# Refining a nanobody against a PqqD family chaperone

The target is a lasso peptide biosynthesis PqqD family chaperone from Actinomycetes.

Target sequence: MMLALPREVVLTETESGAVLLNERDGRFWRLNGSGTVALRLLLEGRTPQEAAERLSGGERFRERALADVRGLVDALRAAGLVVVR

Starting nanobody, numbered sequentially along the chain: QWQLVESGGGLVQAGGSLRLSCTASGRTVSSLNVGWYRQTAGNEREWVAYIDRDGYTIYADSVKGRFTISRDNAKNTVYLQMNSLKPEDTAVYYCAANDRPLYLPINPGEWDSWGQGTPVTVSS

This is the structural model for those sequences.
């Protein structure tokens, strides 16, 4: 699975995270620091598993981190803020 | 299971100020993303402001510079300080919360809990 931003969606990174803005309708979502790292890795072509490993820092929390990453992807796709290429 | 209770709504003259409170129970407010929405009759709920779990605040353009969202962990409460009120700020104000770990959604359907609403009327 390879994720991309639609043309109308802009990702702006901040010191504490990022904002995804749909320039067509003005709606936006905020990502926190961990969410920004996860989305960046996914947009670079890494797997949800790889993103979860970066977020968890170890095996103990990897399943929770993977569920969180998958939930983020599902939510962003449902909102039209990312697409699968 | 956690719950939210709003308070502080009322009648105020244009140019005045009002502070709304959203008190959480069953969960610490510092573990939640909390937002304020408002709704007028016949319209969808409109986003006003958010404070995320990390304390980062975001405001709708229509309220920037006039409204301030803050959190008091000791009282388990999120406040919306509303200054320089205008008649178009008249609405029922709702607080909402979720515990999403990576993002703060805009869509009202993504919020797990809502308060009952507190009416605010700004007279001219």
């Amino acid at each position: 699975m390879m994720l991309a931003l639609p043309r109308e969606v802009v990702l702006t990174e901040t010191e504490s995270g990022a904002v995804l803005l749909n320039e067509r309708d003005g709606r936006f979502w905020r990502l926190n620091g961990s969410g920004t790292v996860a989305l960046r890795l996914l947009l670079e072509g890494r797997t949800p598993q790889e993103a979860a490993e970066r977020l968890s820092g170890g095996e103990r929390f990897r399943e929770r981190a993977l569920a969180d990453v998958r939930g983020l992807v599902d939510a962003l796709r449902a909102a039209g803020l990312v697409v699968v290429r | 299971q956690w719950q939210l209770v709003e308070s502080g709504g009322g009648l105020v003259q244009a140019g005045g100020s009002l502070r709304l409170s959203c008190t959480a129970s069953g969960r610490t407010v510092s573990s939640l993303n909390v937002g304020w929405y408002r709704q007028t009759a016949g319209n969808e709920r409109e986003w006003v402001a958010y404070i995320d779990r990390d304390g980062y605040t975001i405001y709708a353009d229509s309220v920037k510079g006039r409204f301030t969202i803050s959190r008091d962990n000791a009282k388990n409460t999120v406040y919306l300080q509303m200054n320089s009120l205008k008649p178009e700020d008249t609405a029922v104000y709702y607080c909402a919360a979720n515990d999403r770990p990576l993002y703060l959604p805009i869509n009202p359907g993504e919020w797990d809990s809502w308060g009952q609403g507190t009416p605010v009327t700004v007279s001219s």

All structures and outcomes here come from computation, and none has been measured in an experiment.

## Round 1: Y56F+L104I

Y56F+L104I is expected to leave binding about as it is. In CDR2, the ring at 56 loses its hydroxyl and shifts from target R30 to target S16. In CDR3, position 104 keeps its backbone hydrogen bond with target R30, a bond that does not directly involve the side chain. The starting nanobody remains the working design.

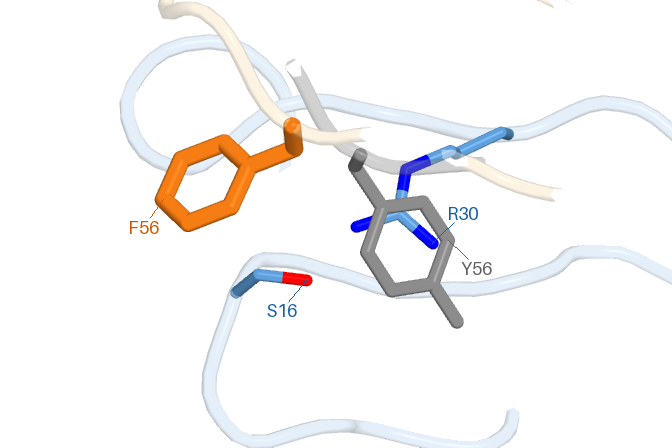
Y56F beside target S16 and R30, with the old side chain gray, the new one orange and target residues blue. Throughout, dashed lines are the polar contacts of just the one model drawn; the text counts only contacts that most of the models share.

## Round 2: L104V+I106W

If you make L104V+I106W, predicted binding goes up. V104 preserves the backbone bond to target R30. Where I106 touches only target F28, the larger tryptophan spreads across target R27, F28 and W29. That coverage may help, as may valine's preference for an extended backbone, but neither replacement is tested alone. Both enter the working design.

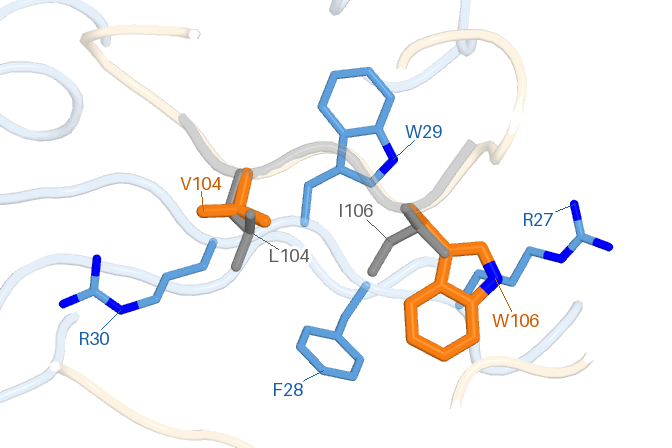
I106W and L104V with target R27, F28, W29 and R30.

## Round 3: Y50L+Y103H

After Y50L+Y103H, the nanobody is predicted to bind far more loosely. Y50 had rested on target R30, and Y103 on the hydrophobic patch of target W29, L31, L72 and A75. The variant cannot be placed reliably, but a smaller, more polar histidine plausibly covers that patch poorly. Neither replacement is kept.

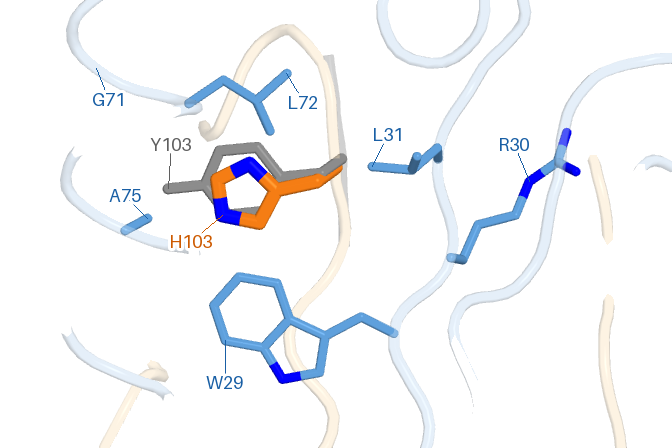
Y103H among target W29, L31, L72 and A75.

## Round 4: D52W+P105M+W106S+N107V

The predicted affinity with D52W+P105M+W106S+N107V trails far behind that of the working design. The new contacts are uncertain. The set removes the charge that pairs D52 with target R30, the proline against target W29 and the broad ring at 106, and any of these losses could matter. All four replacements are dropped.

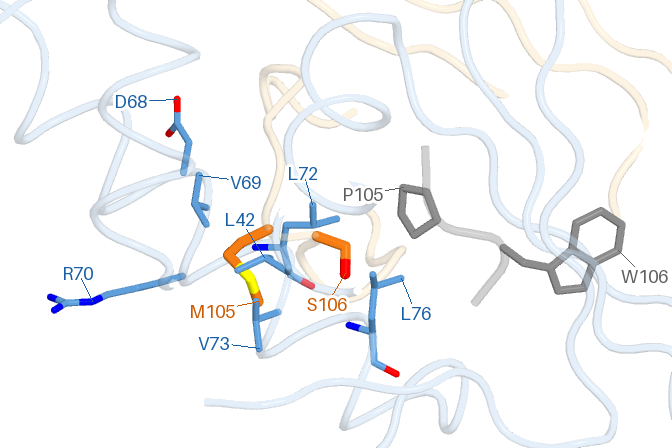
P105M and W106S, overlaid on the earlier design's pose, with target residues including D68, V69, L72 and V73.

## Round 5: Y50F+Y56F+I58M+P101A

In the Y50F+Y56F+I58M+P101A variant, the modelled interaction is strengthened. Each position keeps its partners: both rings lie on target R30, M58 meets target F28, and A101 touches target D68 while its backbone bonds to target N32. Binder V104 also gains packing against target R30. A subtly better fit may explain the gain, and all four replacements carry forward.

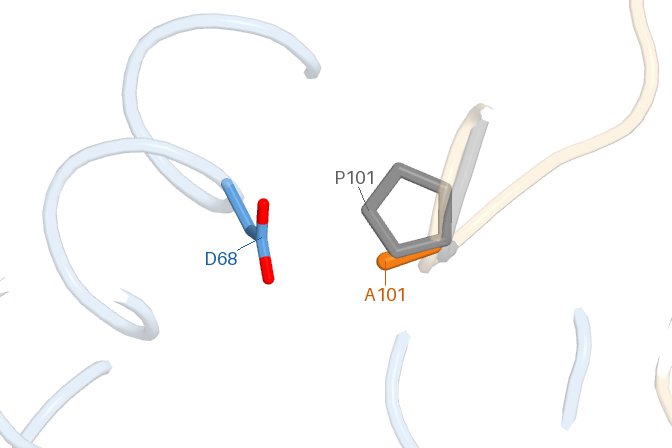
P101A next to target D68.

## Round 6: W106I+E110D

With W106I+E110D in place, predicted binding stays roughly level. I106 keeps target F28 but gives up target R27, and the shorter D110 only grazes target W29. Tryptophan therefore seems dispensable at 106, though the working design is unchanged.

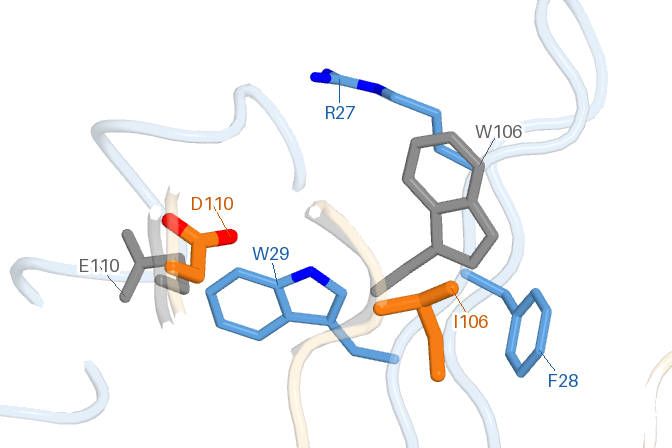
W106I and E110D with target R27, F28 and W29.

## Round 7: L102N+Y103W+P105R+W106H

L102N+Y103W+P105R+W106H is expected to weaken binding greatly. L102 ordinarily fills a pocket lined by target S34, G35, L55, D68, V69 and L72. Polar asparagine probably suits its hydrophobic walls badly, although four changes and no dependable structure leave the cause open. The set is discarded.

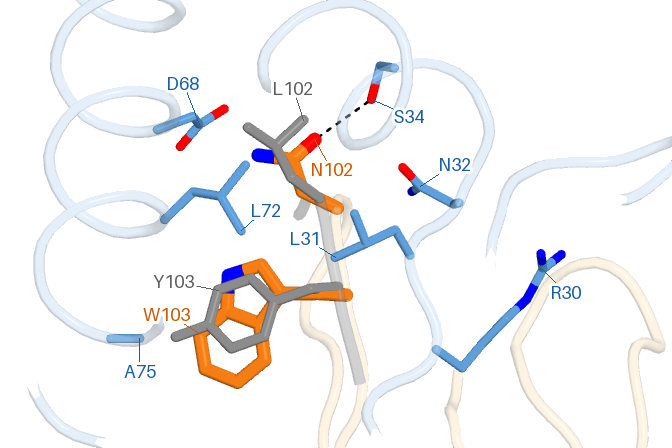
L102N and Y103W near target N32, S34, D68, L72 and A75.

## Round 8: L102V+V104L

If you make L102V+V104L, computed binding goes down sharply, and no convincing complex emerges. Leucine at 104 was compatible with the starting interface, so suspicion falls mainly on V102. Valine is hydrophobic too, but may be too short to fill the target's pocket. The working design stands.

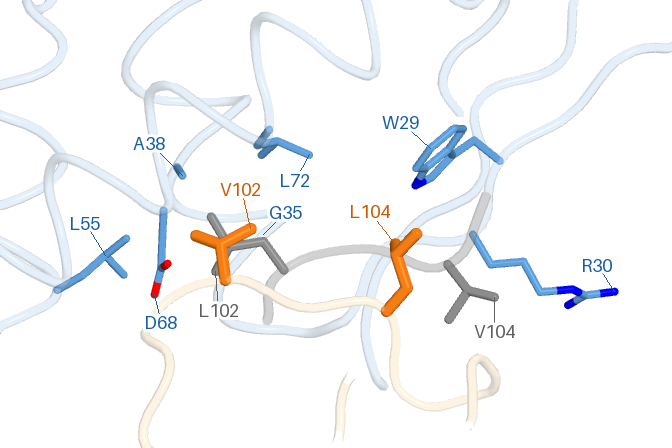
L102V and V104L with target R30, G35, L55, D68 and L72.

## Round 9: D54P+L102E+Y103D+N107P

After D54P+L102E+Y103D+N107P, the nanobody is expected to bind much more loosely, and its placement is uncertain. Acids replace two side chains that had covered target L72 and its neighbors, and burying charge near target D68 is probably costly. The prolines, at positions with only glancing contacts, may also distort the loops. Nothing is retained.

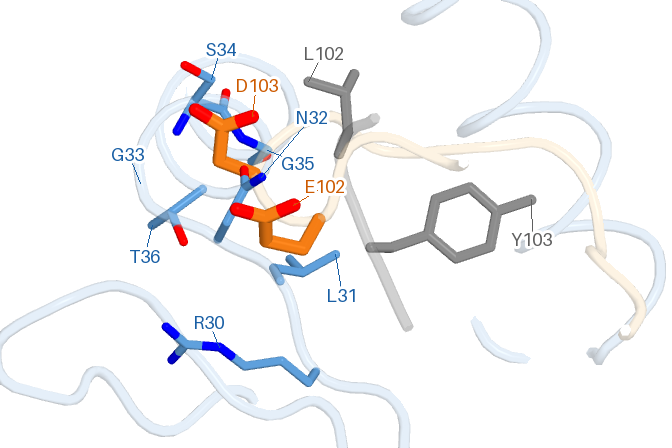
L102E and Y103D, overlaid on the earlier design's pose, with target R30 through T36.

## Round 10: F50Y+W106V

The modelled affinity with F50Y+W106V falls short of the working design's. Y50 still lies on target R30, while V106 keeps target F28 and loses target R27. Binder V104 also stops packing against target R30. These losses may outweigh new contacts from F56 to target S16 and from Y103 to target L31. The pair is set aside.

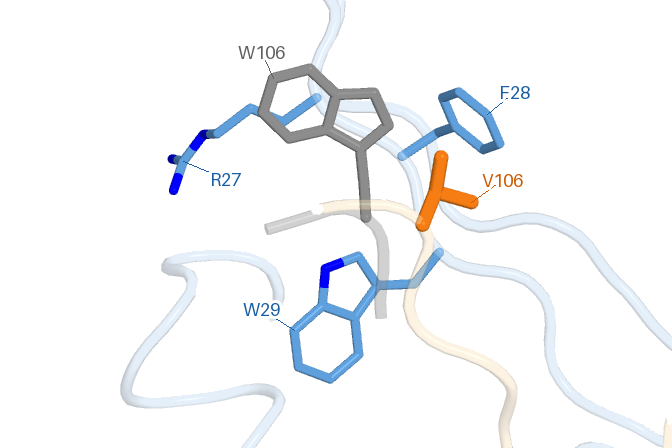
W106V beside target R27, F28 and W29.

## Round 11: L102Y+N107D

In the L102Y+N107D variant, the predicted interaction is greatly weakened, with no trustworthy binding arrangement. N107 had only brushed target R27 and W29, whereas L102 had filled the pocket. A long, hydroxyl-tipped ring fitting poorly there is the likelier explanation. Neither replacement carries forward.

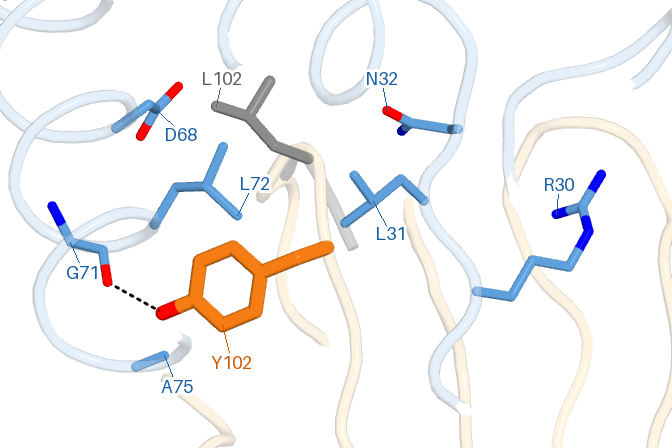
L102Y near target N32, D68, L72 and A75.

## Round 12: P105E+N107S

With P105E+N107S in place, computed binding falls. E105 keeps the contact with target W29 and adds a salt bridge to target R27, but W106 loses that arginine and S107 only skims it. The new charge pair may not repay the lost packing and proline's rigidity. The working design stays.

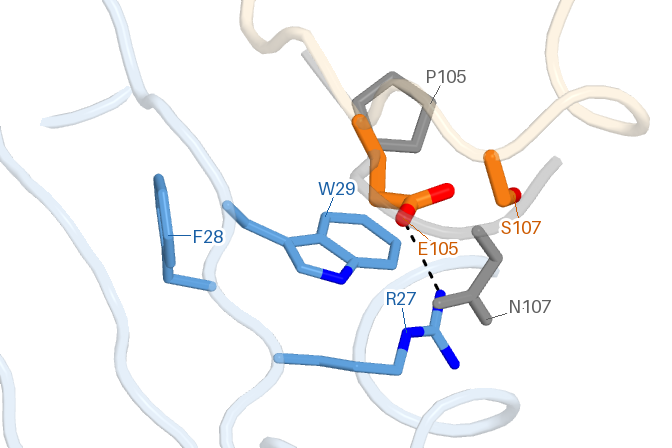
P105E and N107S with target R27, F28 and W29.

## Round 13: F56R+A101I+L102V+Y103L

F56R+A101I+L102V+Y103L is expected to weaken binding severely. With no reliable complex, the reasons are tentative: the pocket residue at 102 shrinks again, 103 loses its ring, and a positive charge replaces the ring that lay on target R30. The set is not adopted.

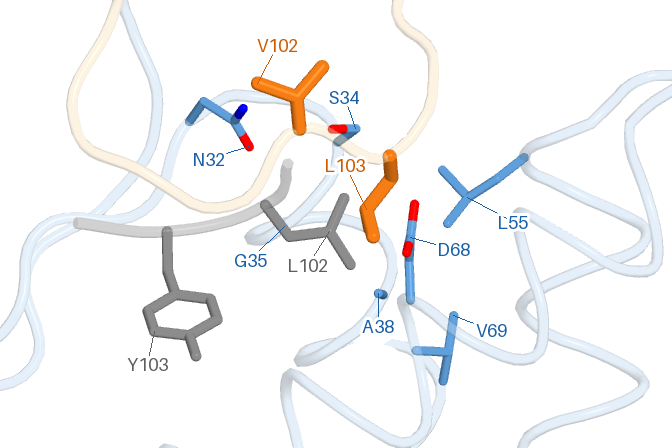
L102V and Y103L with target S34, G35, L55, D68 and V69.

## Round 14: F50Y+D52Q

If you make F50Y+D52Q, predicted binding drops steeply. Neutral Q52 hydrogen-bonds to and rests against target R30, but cannot form the salt bridge of D52. Y50 now hardly reaches that arginine, and V104 no longer packs against it. A looser hold on target R30 is the probable cause, and both replacements are dropped.

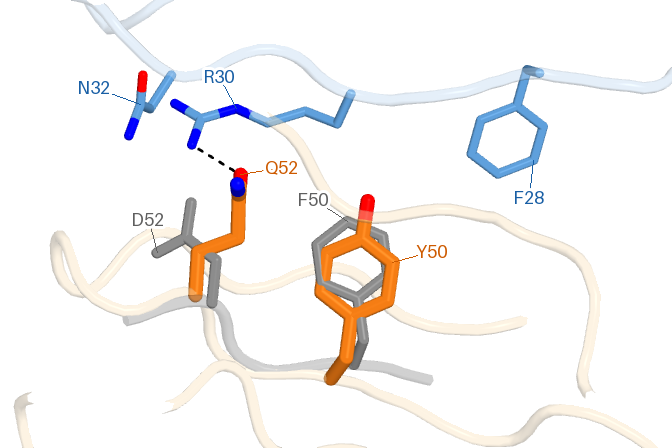
D52Q and F50Y around target F28, R30 and N32.

## Round 15: W106I+N107H

After W106I+N107H, the nanobody is predicted to bind more tightly. I106 touches only target F28, while H107 packs against and hydrogen-bonds to target R27, which asparagine scarcely reached. M58 gains target R30 as V104 loses its packing there, and Y103 gains target L31. Since W106I brought no gain alongside E110D, histidine is the likelier contributor. Both join the working design.

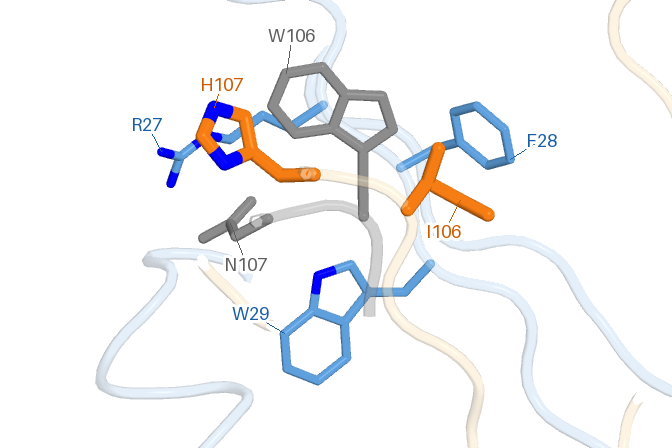
W106I and N107H with target R27, F28 and W29.

## Round 16: F50L+A101Q+P105M+E110I

The computed affinity with F50L+A101Q+P105M+E110I lies far below that of the working design. The new geometry is unresolved. Possible costs include losing the ring on target R30, crowding target D68, and disturbing target W29, which P105 had packed against and E110 had hydrogen-bonded. None of the replacements is kept.

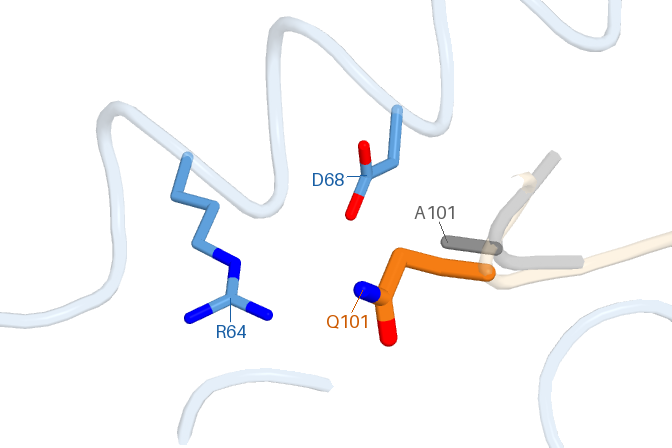
A101Q near target R64 and D68.

## Round 17: F56E+L102F+I106F+H107D

In the F56E+L102F+I106F+H107D variant, the modelled interaction is much weaker. F102 retains the pocket contacts and the backbone bond to target N32, and F106 still meets target F28. However, E56 loses target R30 and D107 loses target R27. An acid near an arginine apparently does not guarantee a salt bridge. The set is discarded.

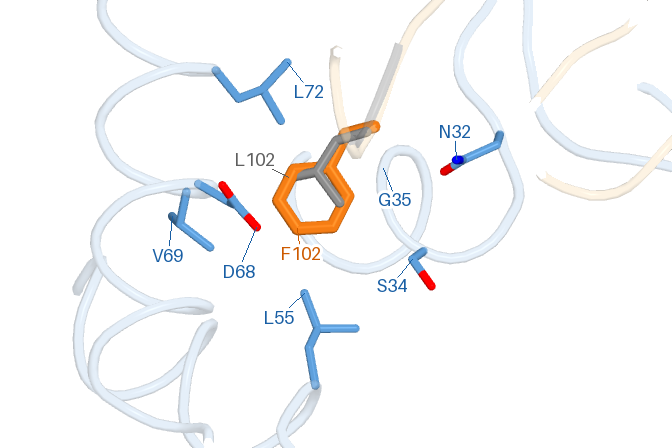
L102F among target N32, S34, G35, L55, D68, V69 and L72.

## Round 18: F50Y+F56Y+A101S+E110D

With F50Y+F56Y+A101S+E110D in place, predicted binding falls sharply. Both rings keep their partners, while S101 trades packing for a hydrogen bond to target D68. D110 still bonds to target W29, loses its packing there and gains a salt bridge to target R27. These contacts do not explain so large a drop. The working design is retained.

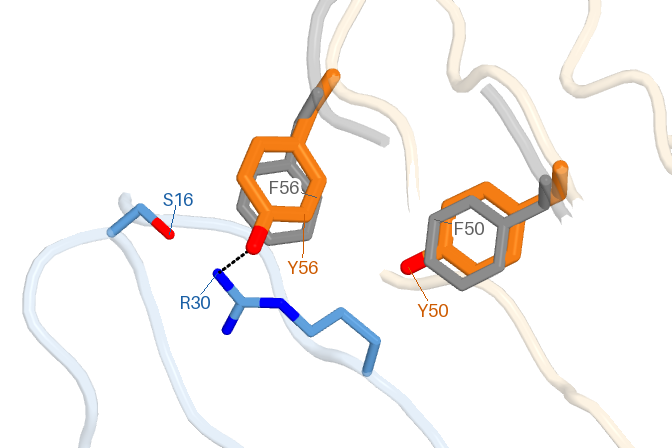
F56Y and F50Y beside target S16 and R30.

## The resulting design

The best design is the one from round 15, carrying Y50F+Y56F+I58M+P101A+L104V+N107H, with position 106 back at isoleucine. Its interface is modelled with confidence, and it is predicted to bind far better than the start.

Final sequence: QWQLVESGGGLVQAGGSLRLSCTASGRTVSSLNVGWYRQTAGNEREWVAFIDRDGFTMYADSVKGRFTISRDNAKNTVYLQMNSLKPEDTAVYYCAANDRALYVPIHPGEWDSWGQGTPVTVSS

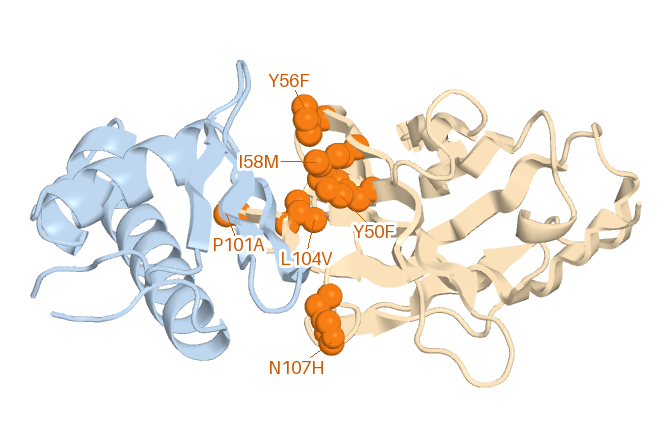
The whole final complex, with the target pale blue, the binder pale orange and side chains that differ from the start as orange spheres.

## What this target wants from a binder

The predictions favor a CDR3 whose backbone pairs with target N32 and R30 through positions 102 and 104. Leucine at 102 fills the neighboring pocket, and tyrosine at 103 covers target W29, L31, L72 and A75. Every variant altering either fares far worse, although always alongside other replacements.

Around target R30, the models prefer aspartate at 52 for the salt bridge, with phenylalanines at 50 and 56. Target F28 takes hydrophobic partners in binder W47, M58 and I106, and tryptophan also serves at 106. Binder P105 and E110 hold target W29, H107 engages target R27, and a small alanine suits position 101.

The predictions argue against shrinking or adding polarity at 102, replacing the tyrosine at 103 or the proline at 105, and neutralizing 52. They also discourage trading packing for extra polar contacts, since both variants that gain a salt bridge to target R27 are predicted to bind more weakly.